# Reading a nanobody interface on a bacterial DUF985 protein

The target is a bacterial DUF985 domain-containing protein: MTADEVIALLGLVPHPEGGHFRETFRDPTEVAPGRAASTAIYFLLAKGERSHWHRVDAAEVWHWHGGAPLRLSVAADRATPETVTLGQNLAAGERPQAVVPAHAWQAAESLGDWTLVGCTVAPGFSFETFELAPPDFAP

The starting binder is a 117-residue nanobody: EVQLVESGGGLVQTGGSLRLSCTASGSLADFRSMGWYRQVPGTQYELVAGIDSKGRTGYEDSVKGRFTISRDNAKNTLYLQMNSLKPEDTGMYYCAGSDSGSGSFSWGQGTQVTVSS

Backbone model:
Amino acid sequence: MTADEVIALLGLVPHPEGGHFRETFRDPTEVAPGRAASTAIYFLLAKGERSHWHRVDAAEVWHWHGGAPLRLSVAADRATPETVTLGQNLAAGERPQAVVPAHAWQAAESLGDWTLVGCTVAPGFSFETFELAPPDFAP
Amino acid sequence: EVQLVESGGGLVQTGGSLRLSCTASGSLADFRSMGWYRQVPGTQYELVAGIDSKGRTGYEDSVKGRFTISRDNAKNTLYLQMNSLKPEDTGMYYCAGSDSGSGSFSWGQGTQVTVSS
């Protein structure tokens, strides 16, 4: 399957951080007024796309679902970014899941033609707490 | 570095229309995904509408049916047609996108939209 076929099948739309997404779950339980207990999305990055540096006020878990491995970069309160490779090849050091702590900067790129992941955020995602870094940002 | 420049903002009455334009210094065809974002000063950016290189679109719920995003690669321009404008649409509007070659993210400088009651 191509990236375009996956985007069409799952009804994905462009995301401000880069790539394509669709919210698949928004918990009807709220932990505060207007704040869902959790949310989940599909997120797809194609070759040459980058999820630009961004952060949210909640922990985010990335779940690898298909395609190529994905490089996830995390810059917590310390300046130096650390990377993890999301994928299914455990013997090569790939892991299918990774956690980004609340308020840490995160960025990502596919290591092949495309990567499909799930992203869960708890407390649930809100654009009010989403911060996209300027284009020249480098932590 | 690709630069994006917005234009077409202004003052308009409730119920009115505006068409925003965003011109790229490089080729617009190099952007796999682009969007229009808005910000009321002191708040975070909100995705208003997005479009990819195949013309697939997505809209924030409050603008569905009123706003239309489009791109014209021959004119190297991204558009946002805004109809039935409301005071809550007031804000600074930015175009932005990810360059498919480098993966770099580019923002414009913004154009002000003010909707009076």

The site centers on the target's V13, P14, H15 and P16, where a strand runs into a loop. Around them lie helix residues D4 and I7, a loop carrying G48, E49 and H52, and the hydrophobic F21, F127 and L132. Numbering is sequential along each chain and follows no antibody scheme.

All structures and binding effects here are computed, not measured. Each step edits the parent sequence, meaning the best design so far.

## CDR1 and the central strand

Is binding preserved in the M34Y variant? Essentially yes, by prediction, and the parent sequence stays. The binder's M34, in CDR1, has no consistent target contact. The tyrosine variant cannot be placed reliably, so the tie comes without a structural explanation.

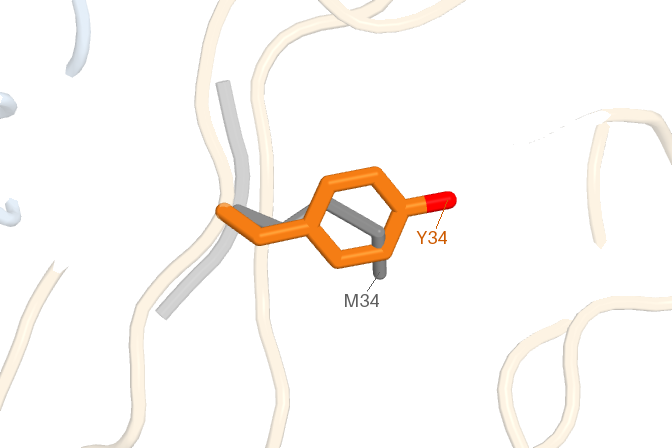
M34Y, with no target residue near enough to draw; close-ups show old side chains in gray, new ones in orange and target residues in blue. Here and below, any dashes link polar atoms that lie close in one sampled model; a bond that most other predictions lack is treated as absent in the text.

Good or bad for binding: S33N? Good, the prediction says, and the edit is kept. The CDR1 serine only grazes the target's P14, G19 and E49. Asparagine rests against target H15 and hydrogen-bonds to the backbone of H15 and G19, probably helped by its longer reach and an amide that can both donate and accept.

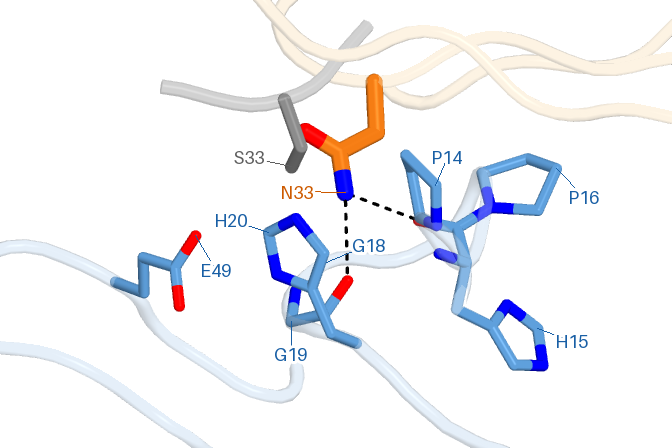
S33N beside target P14, H15, G19 and E49.

Does N33S+S98G bring about stronger binding than the parent sequence? No, predicted binding weakens. Back as serine, binder residue 33 bonds to the backbone of target H15 but loses G19, while glycine in CDR3 gives up S98's bond to the backbone of target P16. Either loss could contribute.

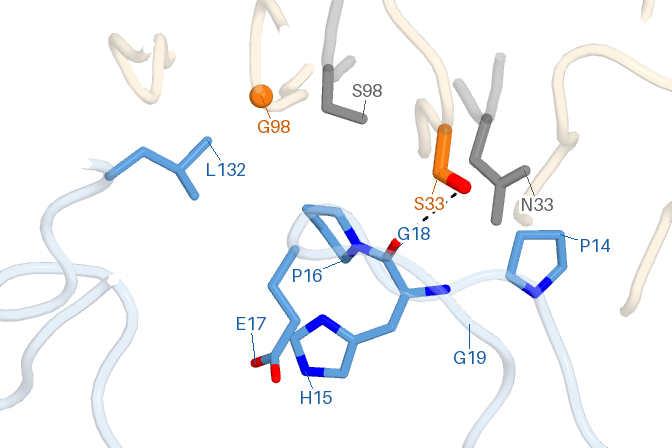
N33S+S98G around target H15, P16, G19 and L132.

## CDR2 and CDR3 on either side of the strand

Would the G50R+F105L variant outcompete the parent sequence? No, it is expected to lose badly. In the parent sequence, CDR2's G50 sits near target P14, and CDR3's F105 lies against target P16, E17, F130 and L132. The variant has no reliable pose. Arginine may crowd the interface, or leucine may cover less than the ring did, but the effects cannot be separated.

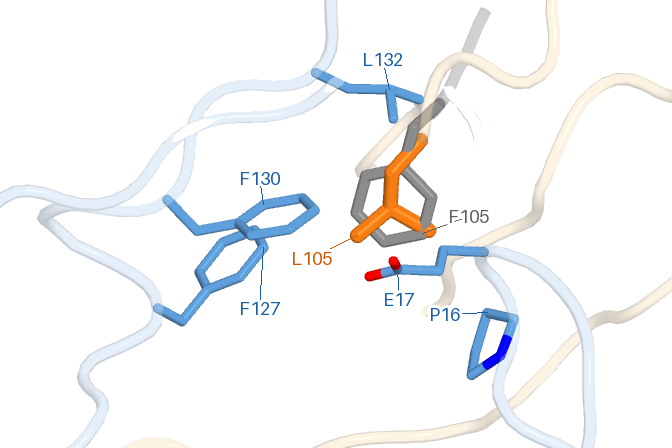
F105L, with the variant laid onto the earlier pose, among target P16, E17, F130 and L132.

Does the G58M variant still hold onto the target as well as before? Yes, and even better in the model, so it becomes the parent sequence. Glycine in CDR2 hardly reaches target V13 and P14, whereas methionine nestles against both, plus F21 and F127. Its flexible, nonpolar chain seems well suited to this hydrophobic patch. The binder's R32 also picks up contact with target E49.

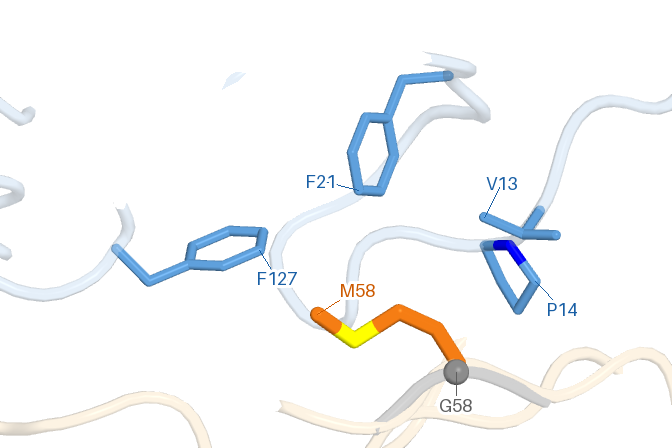
G58M, with the old binder laid onto the new pose, near target V13, P14, F21 and F127.

Is binding preserved with G103L? Yes, it is predicted to be about the same, and the edit is not adopted. The CDR3 glycine's backbone hydrogen bond to target H52 gives way to leucine packing against target G48, E49 and R50, apparently an even trade.

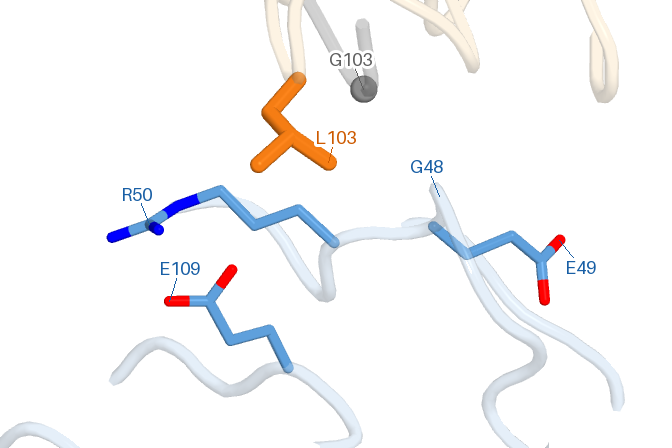
G103L alongside target G48, E49, R50 and E109.

Is I51L good or bad for binding? Bad, with a large predicted loss. Isoleucine and leucine at this CDR2 position both just brush target P14, so the contacts do not explain it. The altered branching might disturb how the nanobody supports its own loop.

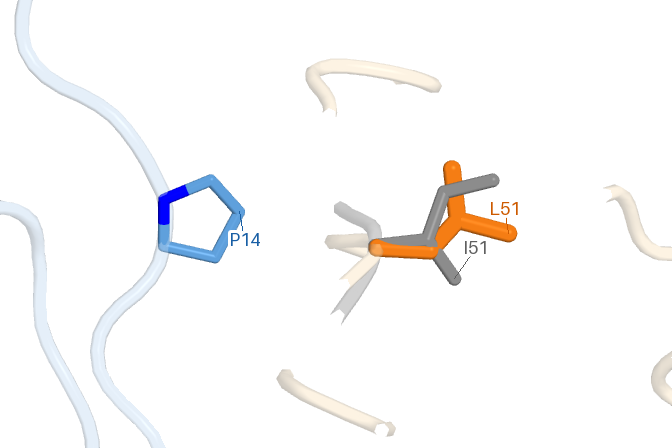
I51L next to target P14.

Does R56N bring about stronger binding? No, modelled binding weakens sharply. The CDR2 arginine forms a salt bridge with target D4 and lies along I7 and P14. Asparagine, shorter and neutral, loses the bridge and only skims those two residues, which likely accounts for the drop.

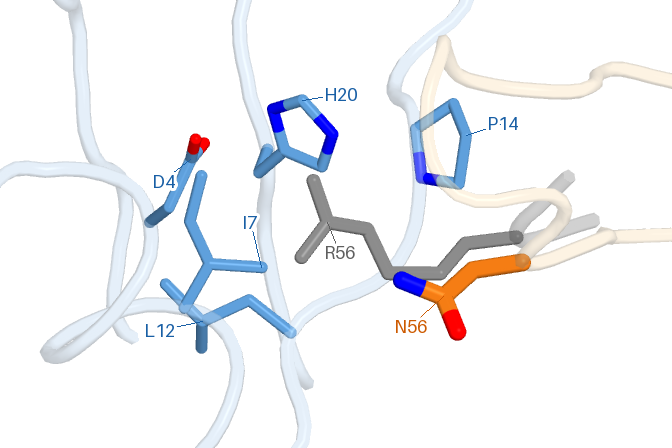
R56N facing target D4, I7 and P14.

## The base of CDR1

Would the M34W variant outcompete the parent sequence? Plausibly not; they look evenly matched in the prediction, and methionine stays. Even the bulky tryptophan manages only a glancing contact with target P16, where methionine has nothing steady.

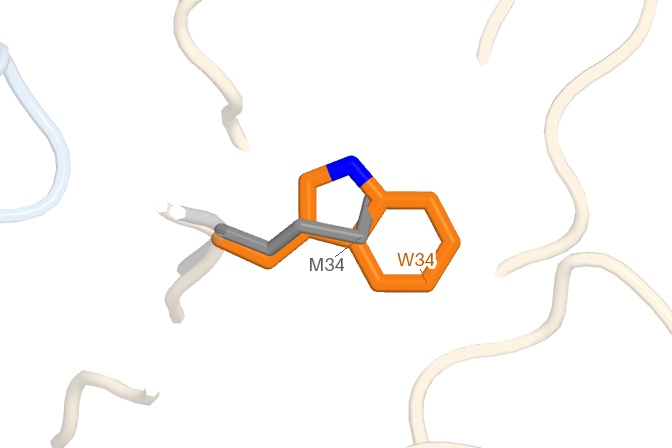
M34W, with no target residue within drawing range.

Does the M34A variant hold on as well as before? Just as well, as computed, though it is not carried forward. Alanine makes faint contact with target P16, and the binder's L47 gains packing against target H15. Ties for both large and small side chains suggest that position 34 contributes little to the interface.

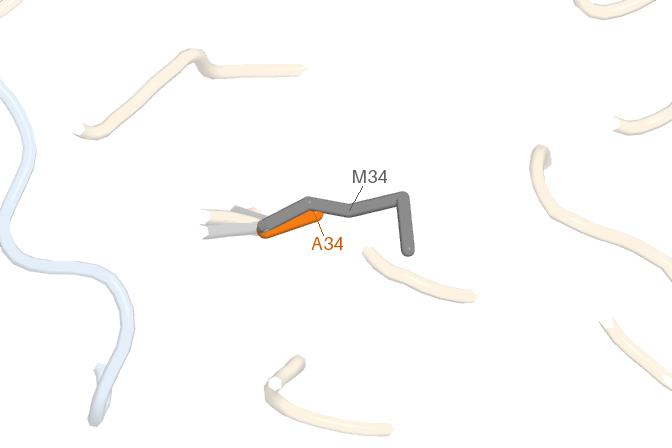
M34A, again with no target residue close enough to show.

## The hydrophobic patches and the helix

Is binding preserved in the M58G+S100D variant? No, the prediction is that it's reduced. Glycine gives up methionine's packing with target V13, P14, F21 and F127, while CDR3's residue 100 swaps a light touch on target G48 for one on H52.

The pose also shifts. Binder L47 leaves target P16 and F127, and binder R32 leaves target E49, although the binder's N33, Y37 and Q44 find new contacts. Losing methionine is a likely cause, but the aspartate may share the blame.

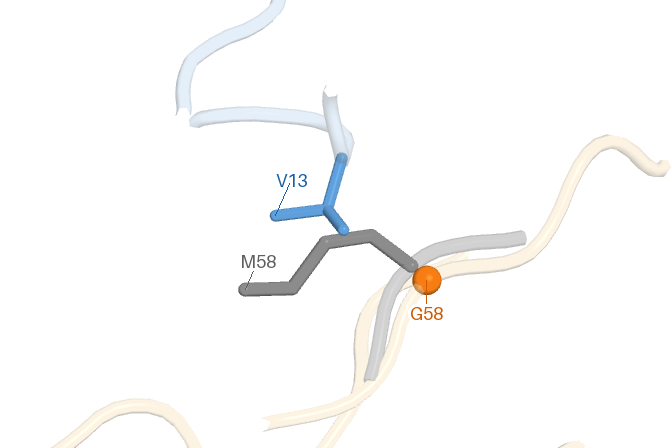
M58G, with the old binder laid onto the new pose, beside target V13.

Good or bad for binding: R56Y? Very bad, by prediction. Tyrosine is large but uncharged, so it cannot reproduce arginine's salt bridge with target D4. That explanation is tentative, because the variant's placement is uncertain.

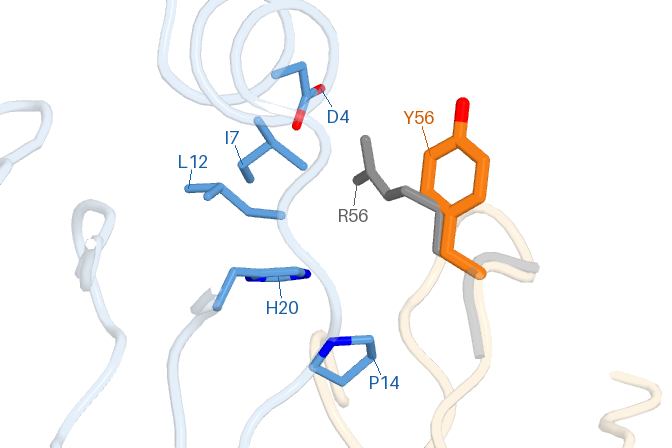
R56Y near target D4, I7 and P14.

Does F105S bring about stronger binding than the parent sequence? No, binding is expected to be far weaker. The binder's F105 now rests against target H52 and L132. No dependable pose emerges for the variant, but a small, polar serine presumably cannot cover that surface.

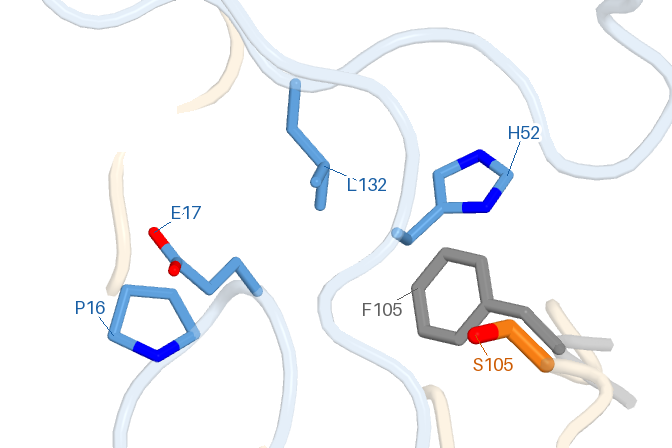
F105S among target P16, E17, H52 and L132.

Would the R56V variant outcompete the parent sequence? No, it is predicted to lose. Valine packs against target V13 and P14 but gives up the D4 salt bridge and the I7 contact. That packing may be why it suffers less than asparagine or tyrosine, while the missing charge could explain why all three fall behind.

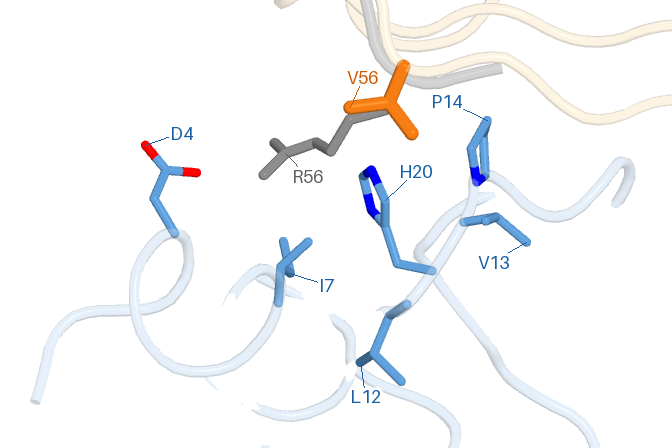
R56V with target D4, I7, V13 and P14.

Does the G50V variant still hold onto the target as well? Yes, and better, according to the model, so the edit joins the parent sequence. Where glycine scarcely meets target P14, valine sits against both P14 and P16. A compact hydrophobic side chain appears to fill a gap beside the two proline rings.

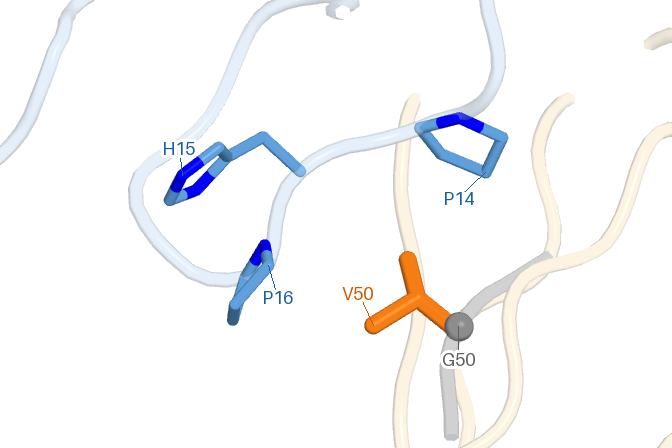
G50V opposite target P14, H15 and P16.

## The target's H52 loop and D4

Is binding preserved with S98G+S100T? Preserved and improved, in the prediction, and both edits are carried forward. Binder S98, which at this stage packs and hydrogen-bonds with target H52, becomes a glycine that hardly touches it. Threonine at 100 firms up serine's marginal contact with target G48. The added methyl group may help, or glycine may let CDR3 settle differently, but neither edit is tested alone.

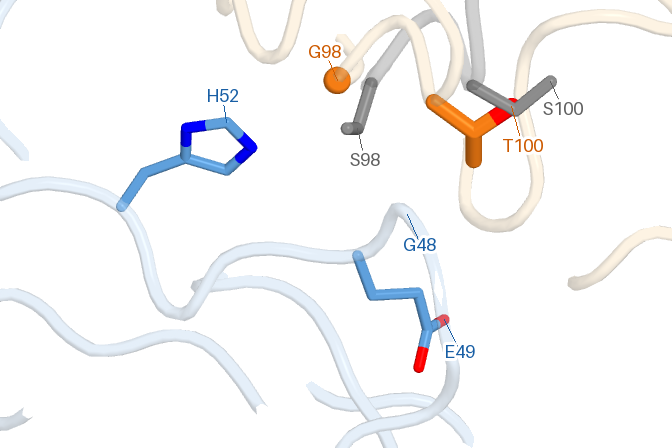
S98G+S100T by target G48, E49 and H52.

Is F105D good or bad for binding? Bad, by a wide computed margin. Aspartate keeps contact with target H52 and even adds a hydrogen bond to it, but loses L132. The bond probably cannot repay the lost hydrophobic packing and the cost of partly burying a charge.

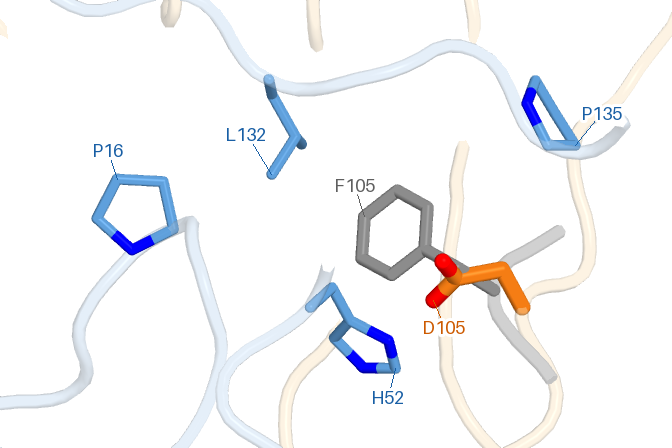
F105D among target P16, H52, L132 and P135.

Does K54R bring about stronger binding? No; predicted binding matches the parent sequence, which is retained. Lysine and arginine at this CDR2 position each form a salt bridge with target D4, so either seems able to supply the charge.

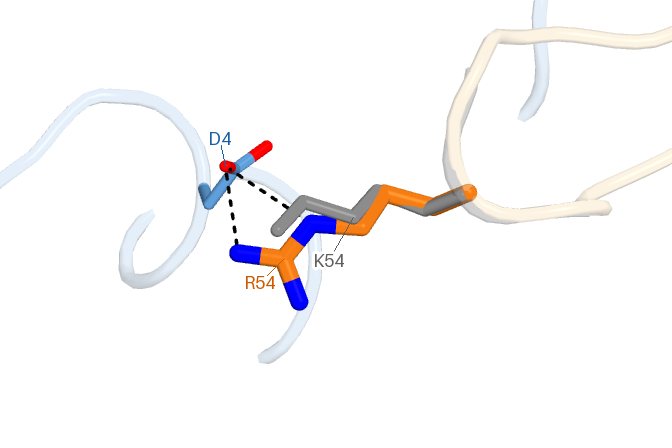
K54R across from target D4.

## What the target asks of a binder

The best design carries S33N+G50V+G58M+S98G+S100T and is predicted to bind far better than the start, with a confidently modelled interface.

Its sequence is: EVQLVESGGGLVQTGGSLRLSCTASGSLADFRNMGWYRQVPGTQYELVAVIDSKGRTMYEDSVKGRFTISRDNAKNTLYLQMNSLKPEDTGMYYCAGGDTGSGSFSWGQGTQVTVSS

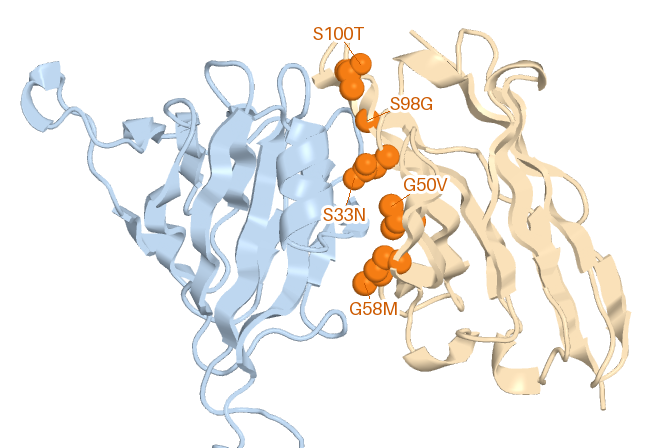
The whole final complex, with the target in pale blue, the binder in pale orange and side chains that differ from the start as orange spheres.

The predictions favor a binder that covers the target's central strand and nearby hydrophobic patches with nonpolar side chains. That means valine at 50 against target P14, H15 and P16, methionine at 58 against target V13, F21 and F127, and phenylalanine at 105 against target H52 and L132. The nanobody's framework residues Y37, L47 and W107 extend this surface over target P16, F127, L132 and P135.

Around that core, they favor asparagine at 33 to bond with the backbone of target H15 and G19, while binder D52 bonds to target H20. Positive charge belongs near target D4, with arginine at 56 and either lysine or arginine at 54, and binder R32 forms salt bridges with both D4 and E49. In CDR3, G98 and T100 are favored as a pair.

The predictions argue against small polar or acidic residues at 105, neutral replacements at 56, the G50R+F105L combination and even the conservative-looking I51L. The edits tried at 34 and 103 are tolerated but offer no expected gain.